The binder covers a stretch of β-strands and neighbouring loops on a Prunus protein containing a xylanase inhibitor C-terminal domain. This surface mixes nonpolar side chains with acidic and basic ones, and the 63-residue minibinder meets it mainly through its third and fourth helices.

Target sequence: MYHFSLDPTGFLLRQAVSTVMQAQKGARYCDLCVSPNGVTFGISVIDPSTGIPNIYFTLPMEPLNFYTIRCRGILYLKVDIRNMHDQLLEATAYDFLSLSGHVTLGHIDFELVDARTKQIRATEISVISSKYGRIAIPRLFREYQVIVGIPAETFRIMIINLHHIGFQAYAEVRENVVFLGVGDQAVTLPKDERCIIEGDVGILLFSIENIKPLLSASILSKMVWLLGQSGGPYAALNFPFGKLGNMLFYFGPVF

Starting binder sequence: MRDMSVEEVEAYIKSDKFKRLEKDNPLQYYYQRFRLKLRLWALLFQTDDEEERRIIRELLREL

Backbone model:
């Protein structure tokens, strides 16, 4: 048995689901992890030749972010994301979202509750138990080897322009500057003027081959965080997604 | 910020310096919010004291 509801953030979930769907054309199911510590939607889109990311929308909705949450342990589900998206298209800023179900059901009960009228619009969304290919739950707030912060609007403009040149983006991190580019084309971002830099010098890699989910993720963000991990040059990108959620892109192994 | 206690984080978040920072230096403001969340999350994992956990959760809500 699980149940969780959000105050009027149904719009936020719709934007998150739309972003995940943009990552994989034709996807019907995505991963859903429900736990006492939050809710994570995710999809793993891995192309070994290009490093196309594992993409996670995580609402690491600490228990204080939920209106109510009841969940014993951790549940892994695959949810019909197309049907969920279709139901969310009718959501307004006044709708509370409520999801509930049981581990043995072939569906979740999806409800939109209008905060003004208390009118309930309910439906069933198909799920399957995810005994196979469980999504790794990313640690949202941990120590990183390097942190680069870029204003989200600047990031959007830059990846649109760089996308015309190529798909393998880099952030070359130096003590007082970042060069963000593709191939021979780079934009210079001086520390404390146009970006935040903390940690080790080096190179962070990420893909802009499919820019649609990156652009969509950045719309509600003030900053994009490019996060370096030990063991490799591939970045994690963190897009704060409103006050309560985060969209995470991992361009390599999680960990 | 990496070594701040819960009390030090609370005092800083409520300070005039931090409150003015969004206008005065937006890059630093969003960076400090990010680092404060990292610190509060670390503190939340370190403590079993329910009152301290409540305080940490309230501070996270403000960020």
């Amino acid at each position: 048995m699980y149940h969780f509801s959000l105050d009027p953030t149904g719009f936020l979930l719709r934007q998150a689901v739309s972003t995940v769907m943009q990552a994989q054309k034709g996807a019907r199911y995505c991963d859903l992890c429900v736990s006492p510590n939050g809710v994570t939607f995710g999809i793993s889109v891995i192309d070994p030749s290009t490093g196309i990311p594992n993409i996670y929308f995580t609402l690491p909705m600490e228990p204080l972010n939920f209106y109510t949450i009841r969940c014993r342990g951790i549940l892994y589900l695959k949810v019909d994301i197309r049907n969920m998206h279709d139901q969310l298209l009718e959501a307004t800023a006044y709708d509370f979202l409520s999801l509930s179900g049981h581990v043995t059901l072939g569906h979740i009960d999806f409800e939109l509750v209008d905060a003004r009228t208390k009118q309930i619009r309910a439906t069933e969304i198909s799920v399957i138990s995810s005994k196979y290919g469980r999504i790794a739950i990313p640690r949202l707030f941990r120590e990183y080897q390097v942190i680069v912060g870029i204003p989200a609007e600047t990031f959007r403009i830059m990846i649109i322009n760089l996308h015309h040149i190529g798909f393998q983006a880099y952030a070359e991190v130096r003590e007082n500057v970042v060069f963000l580019g593709v191939g021979d084309q780079a934009v210079t971002l001086p520390k404390d003027e146009r970006c935040i830099i903390e940690g080790d010098v080096g190179i962070l890699l990420f893909s802009i081959e499919n820019i649609k989910p990156l652009l969509s993720a950045s719309i509600l963000s003030k900053m994009v965080w490019l996060l370096g991990q030990s063991g490799g040059p591939y970045a994690a990108l963190n897009f704060p997604f409103g006050k309560l959620g985060n969209m995470l892109f991992y361009f390599g192994p999680v960990f | 910020m990496r070594d701040m206690s819960v009390e030090e984080v609370e005092a800083y978040i409520k300070s005039d310096k931090f409150k003015r920072l969004e206008k005065d230096n937006p890059l630093q403001y969003y960076y400090q919010r990010f680092r404060l969340k990292l610190r509060l999350w670390a503190l939340l994992f370190q403590t079993d004291d329910e009152e301290e956990r409540r305080i940490i959760r309230e501070l996270l809500r403000e960020l």

All structures and binding effects described here are computed, and however plausible, none has been measured. Each step changes residues of the template, the best binder so far.

Step 1 changes tyrosine 30 to phenylalanine and phenylalanine 34 to leucine, and the variant is far inferior by the score. In the template, Tyr30 lies against target Lys222 and Met223, and Phe34 covers target Ile147, Trp225 and Leu227. The variant cannot be placed reliably, so lost aromatic packing at 34 is only a possible cause.

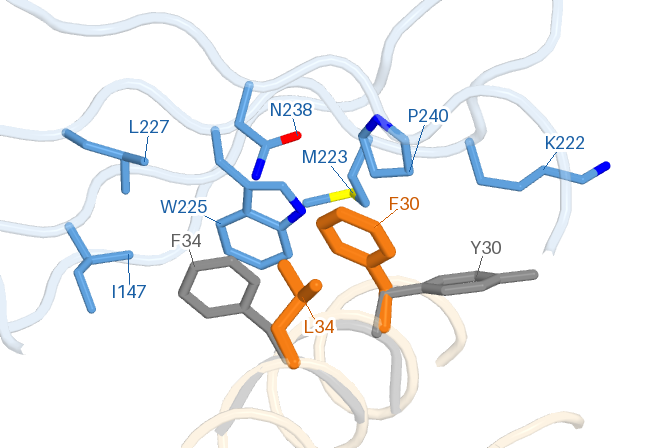
Tyrosine 30 to phenylalanine and phenylalanine 34 to leucine, overlaid on the template pose near target Met223 and Trp225, with old side chains gray, new ones orange and target residues blue. The close-ups each come from a single predicted structure, whose polar contacts are dashed; the text counts only contacts that most of the models share.

In step 2, tyrosine 31 to asparagine with glutamate 62 to tyrosine has a strongly negative predicted effect. Binder Tyr31 rests on target Ile196 and Trp225 and hydrogen-bonds to target Glu198, whereas binder Glu62 only grazes target Lys243. No dependable pose emerges, perhaps because asparagine is too small to replace the ring.

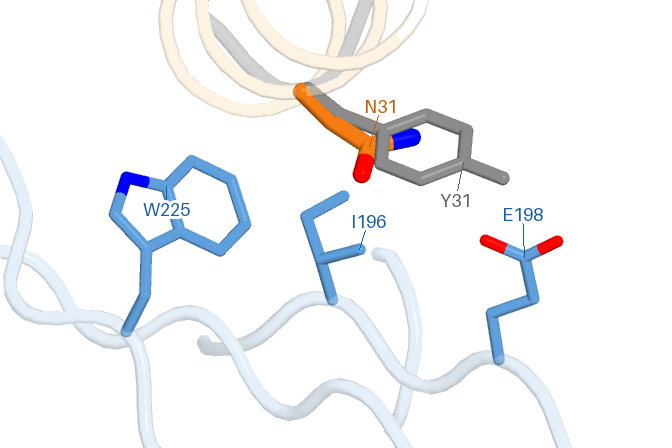
Tyrosine 31 to asparagine, overlaid on the template pose by target Ile196, Glu198 and Trp225.

Step 3 combines phenylalanine 34 to leucine, leucine 38 to phenylalanine, arginine 57 to tryptophan and leucine 63 to glutamine, and underperforms badly in silico. The original Leu38 contacts target Phe141 and Arg142, while positions 57 and 63 are peripheral. Placement is again uncertain, and the change at 34, shared with step 1, is a suspect.

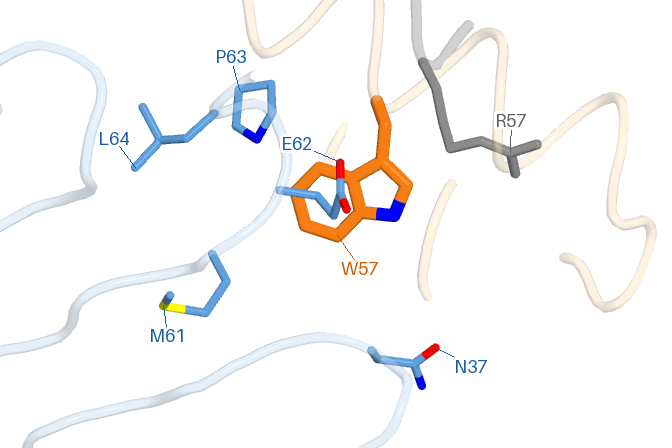
Arginine 57 to tryptophan, near target Pro63 and Leu64.

Step 4 changes leucine 27 to isoleucine, tyrosine 31 to asparagine, leucine 38 to alanine and leucine 63 to lysine, leaving the binder much less likely to bind, by the model. Leu27 normally nestles among target Pro151, Asp192 to Ile196, and Met223. Reshaping it while shrinking two other contact residues plausibly removes too much packing, though no reliable pose shows this.

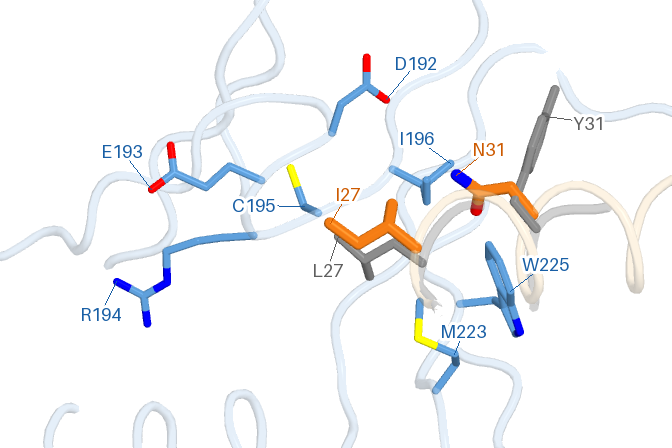
Leucine 27 to isoleucine and tyrosine 31 to asparagine, overlaid on the template pose by target Ile196, Met223 and Trp225.

Step 5 changes tyrosine 30 to glutamate, lysine 37 to arginine, leucine 38 to methionine and leucine 44 to tyrosine. The result is superior by the score and becomes the template. Glu30 still contacts target Met223 and turns the packing against target Lys222 into a salt bridge. Position 37 leaves target Phe141, Met38 moves to target Tyr144, and Arg37 and Tyr44 brush target Leu64 and Pro63, respectively. Binder Arg2 takes over from Arg35 in pairing with target Glu143, and binder Tyr31 and Arg35 lose their polar bonds to target Glu198. The charge pair at 30 may help, but its contribution is not isolated.

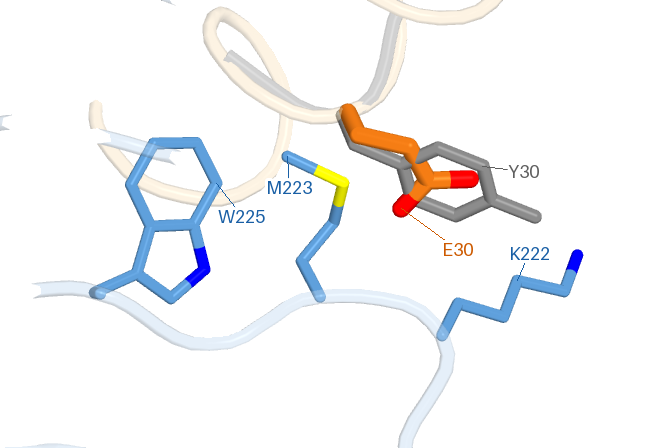
Tyrosine 30 to glutamate, beside target Lys222 and Met223.

For step 6, with leucine 27 to isoleucine, arginine 35 to isoleucine, methionine 38 to glutamate and tryptophan 41 to glutamate, the predicted effect is sharply negative. The template's Trp41 spans target Pro63, Leu64 and Phe141. Carboxylates at 38 and 41 probably suit their largely nonpolar surroundings poorly, although the variant's position is unresolved.

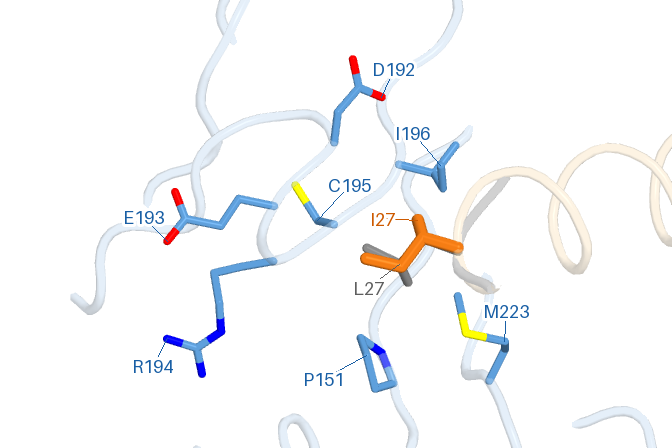
Leucine 27 to isoleucine, overlaid on the template pose among target Pro151, Ile196 and Met223.

Step 7, arginine 2 to leucine with leucine 27 to phenylalanine, underperforms by a wide margin in silico. Leu2 touches target Glu143 but cannot form the salt bridge. Phe27 keeps target Pro151, Ile196 and Met223 but loses target Arg194 and Cys195, and the binder shifts, suggesting that the ring fits this site less well.

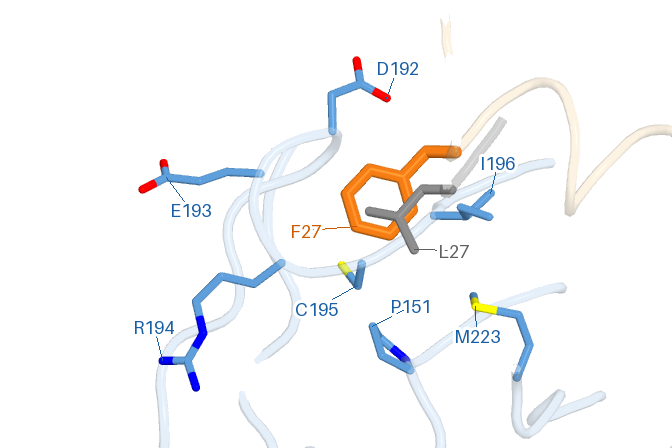
Leucine 27 to phenylalanine, among target Pro151, Cys195, Ile196 and Met223.

With tyrosine 31 to lysine and leucine 60 to glutamine, step 8 is inferior by the score. Lys31 forms a salt bridge with target Glu198 but gives up target Trp225, while Gln60 sits closer to target Leu64. The salt bridges of binder Arg2 and Glu30 also disappear. A new charge pair apparently does not make up for these losses.

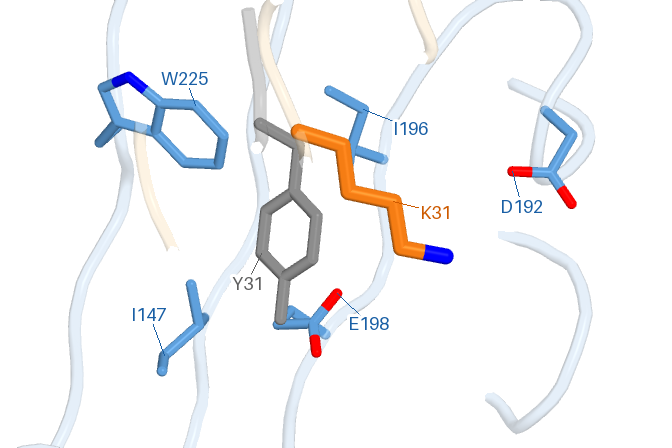
Tyrosine 31 to lysine, near target Ile196, Glu198 and Trp225.

Step 9 changes arginine 35 to tyrosine and methionine 38 to alanine, and the binder is less likely to bind, by the model. Position 35 trades a glancing contact with target Ile147 for one with target Phe141, and Ala38 meets Phe141 instead of target Tyr144. Binder Phe34 also turns toward Phe141, leaving target Ile147 and Leu227, and binder Arg2 loses its salt bridge. Thinner packing on the strands may explain the decline.

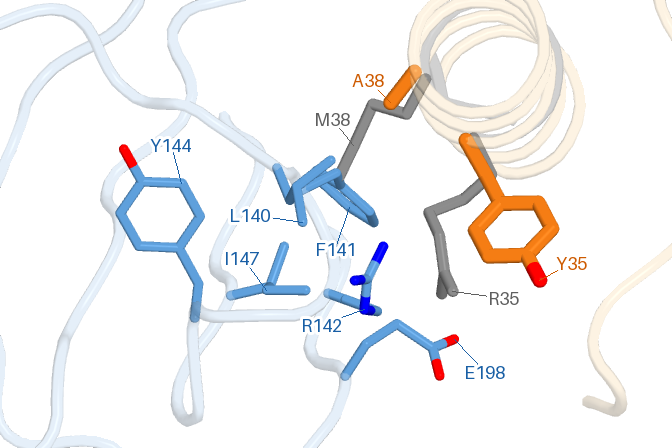
Arginine 35 to tyrosine and methionine 38 to alanine, near target Phe141, Tyr144 and Ile147.

In step 10, alanine 42 to glutamate with phenylalanine 45 to asparagine outperforms the template in silico and replaces it. Glu42 lies against target Phe141, which alanine hardly reached, while Asn45 withdraws from the contacts that phenylalanine made with target Asn37 and Phe141. Binder Trp41 gains target Met61, and binder Tyr31 takes over target Ile147 from Phe34. Moving bulk one helical turn may seat the helix better, but neither change is tested alone.

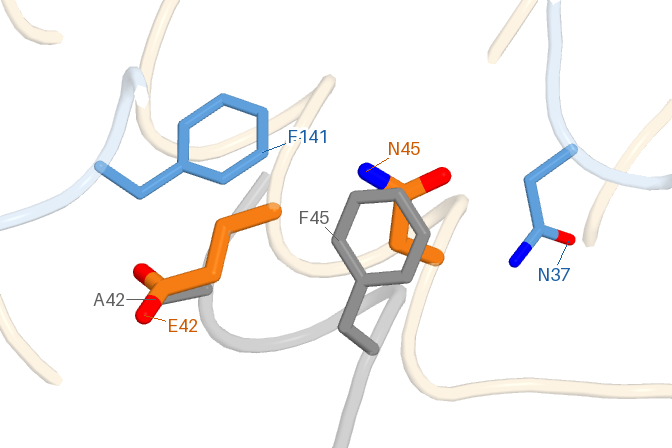
Alanine 42 to glutamate and phenylalanine 45 to asparagine, beside target Asn37 and Phe141.

Step 11 changes glutamate 30 to aspartate and glutamate 42 to arginine, with a large negative predicted effect. Asp30 preserves the packing and the salt bridge to target Lys222, whereas Arg42 makes no lasting contact. This points tentatively to position 42, though the contacts do not explain so large a drop.

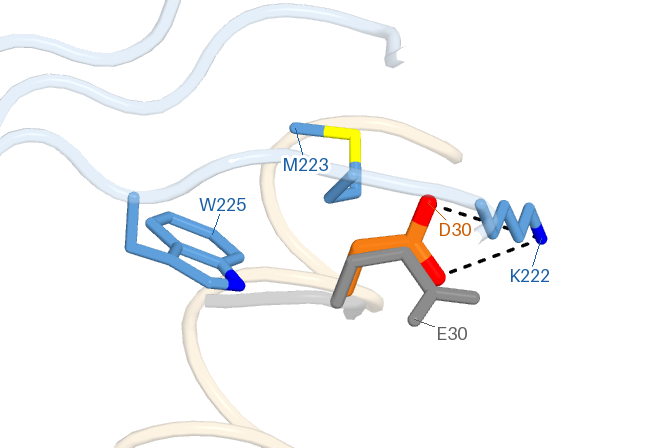
Glutamate 30 to aspartate, beside target Lys222 and Met223.

Step 12, phenylalanine 34 to aspartate with leucine 60 to phenylalanine, is far inferior by the score. Asp34 hydrogen-bonds to target Trp225 instead of packing against it and touches target Pro240. Phe60 retains target Pro63 but loses target Leu64. The binder shifts, breaking the salt bridge between its Arg37 and target Glu62. A polar bond seems a poor substitute for the aromatic contact.

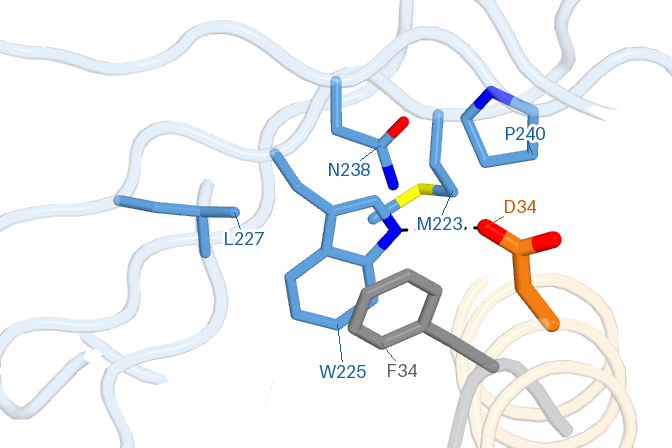
Phenylalanine 34 to aspartate, near target Trp225 and Pro240.

Arginine 35 to glutamine with tyrosine 44 to lysine makes the step 13 variant much less likely to bind, by the model. The original side chains rest on target Ile147 and Pro63, respectively. Both replacements may offer less packing surface, but without a trustworthy pose the cause remains open.

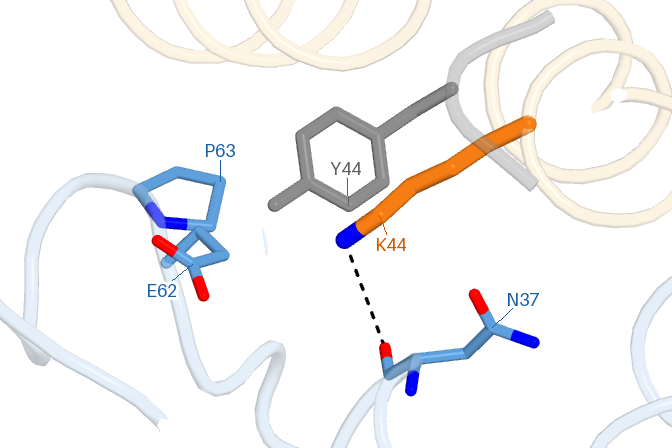
Tyrosine 44 to lysine, near target Glu62 and Pro63.

Step 14 pairs arginine 35 to tyrosine with leucine 60 to aspartate and underperforms heavily in silico. Tyr35 moves from target Ile147 to Phe141, and Asp60 keeps target Leu64 but loses Pro63. The binder is displaced, bringing its Arg33 and Arg39 near target Lys222 and Arg142, respectively. Repulsion between these like charges probably adds to the cost.

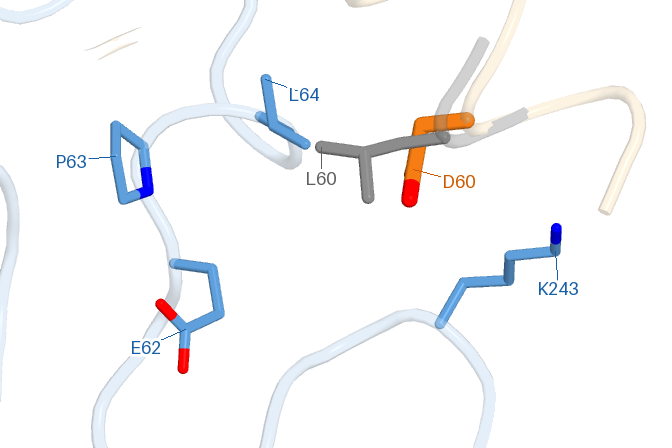
Leucine 60 to aspartate, near target Pro63 and Leu64.

Step 15 changes glutamine 28 to asparagine, glutamate 42 to glutamine, arginine 53 to tryptophan and arginine 61 to alanine, and the predicted effect is strongly negative. Contacts at 28 and 42 persist. Trp53 exchanges a hydrogen bond to target Asn37 for packing on target Pro36, and Ala61 still touches target Leu64 but loses the hydrogen bond to the backbone of target Lys243. The two missing bonds are plausible causes, as is the lost charge at 42.

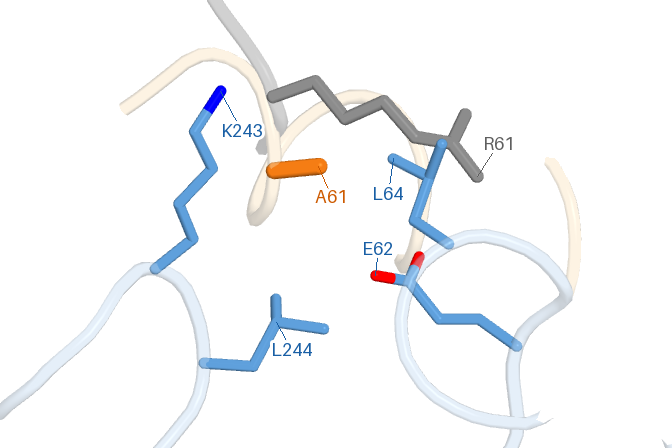
Arginine 61 to alanine, near target Leu64 and Lys243.

The best design is the template from step 10, carrying Glu30, Arg37, Met38, Glu42, Tyr44 and Asn45. It is far superior to the start by the score, and its interface is modelled with confidence.

Final binder sequence: MRDMSVEEVEAYIKSDKFKRLEKDNPLQYEYQRFRLRMRLWELYNQTDDEEERRIIRELLREL

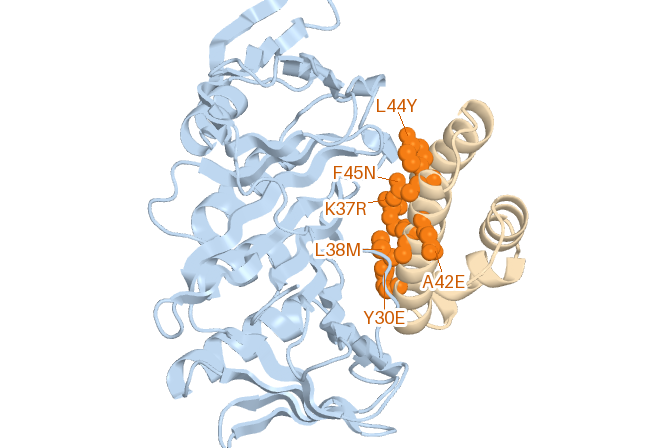
The final complex, with the target pale blue, the binder pale orange and side chains that differ from the start as orange spheres.

The predictions favor a binder with a nonpolar core: leucine at 27 among target Pro151, Ile196 and Met223, aromatic rings at 31 and 34 on target Trp225, and tryptophan at 41 between target Pro63 and Phe141. Methionine at 38 meets target Leu140, while tyrosine at 44 and leucine at 60 cover target Pro63. Around this core, they favor glutamate at 30 opposite target Lys222, glutamate at 42 against target Phe141, and arginines at 35, 37, 53 and 61 reaching target Ile147, Glu62, Asn37 and the Lys243 backbone, respectively. They disfavor reshaping position 27, replacing the core rings with small or charged side chains, and bringing positive charge near target Lys222 or Arg142. Because every step combines changes, each preference is an inference.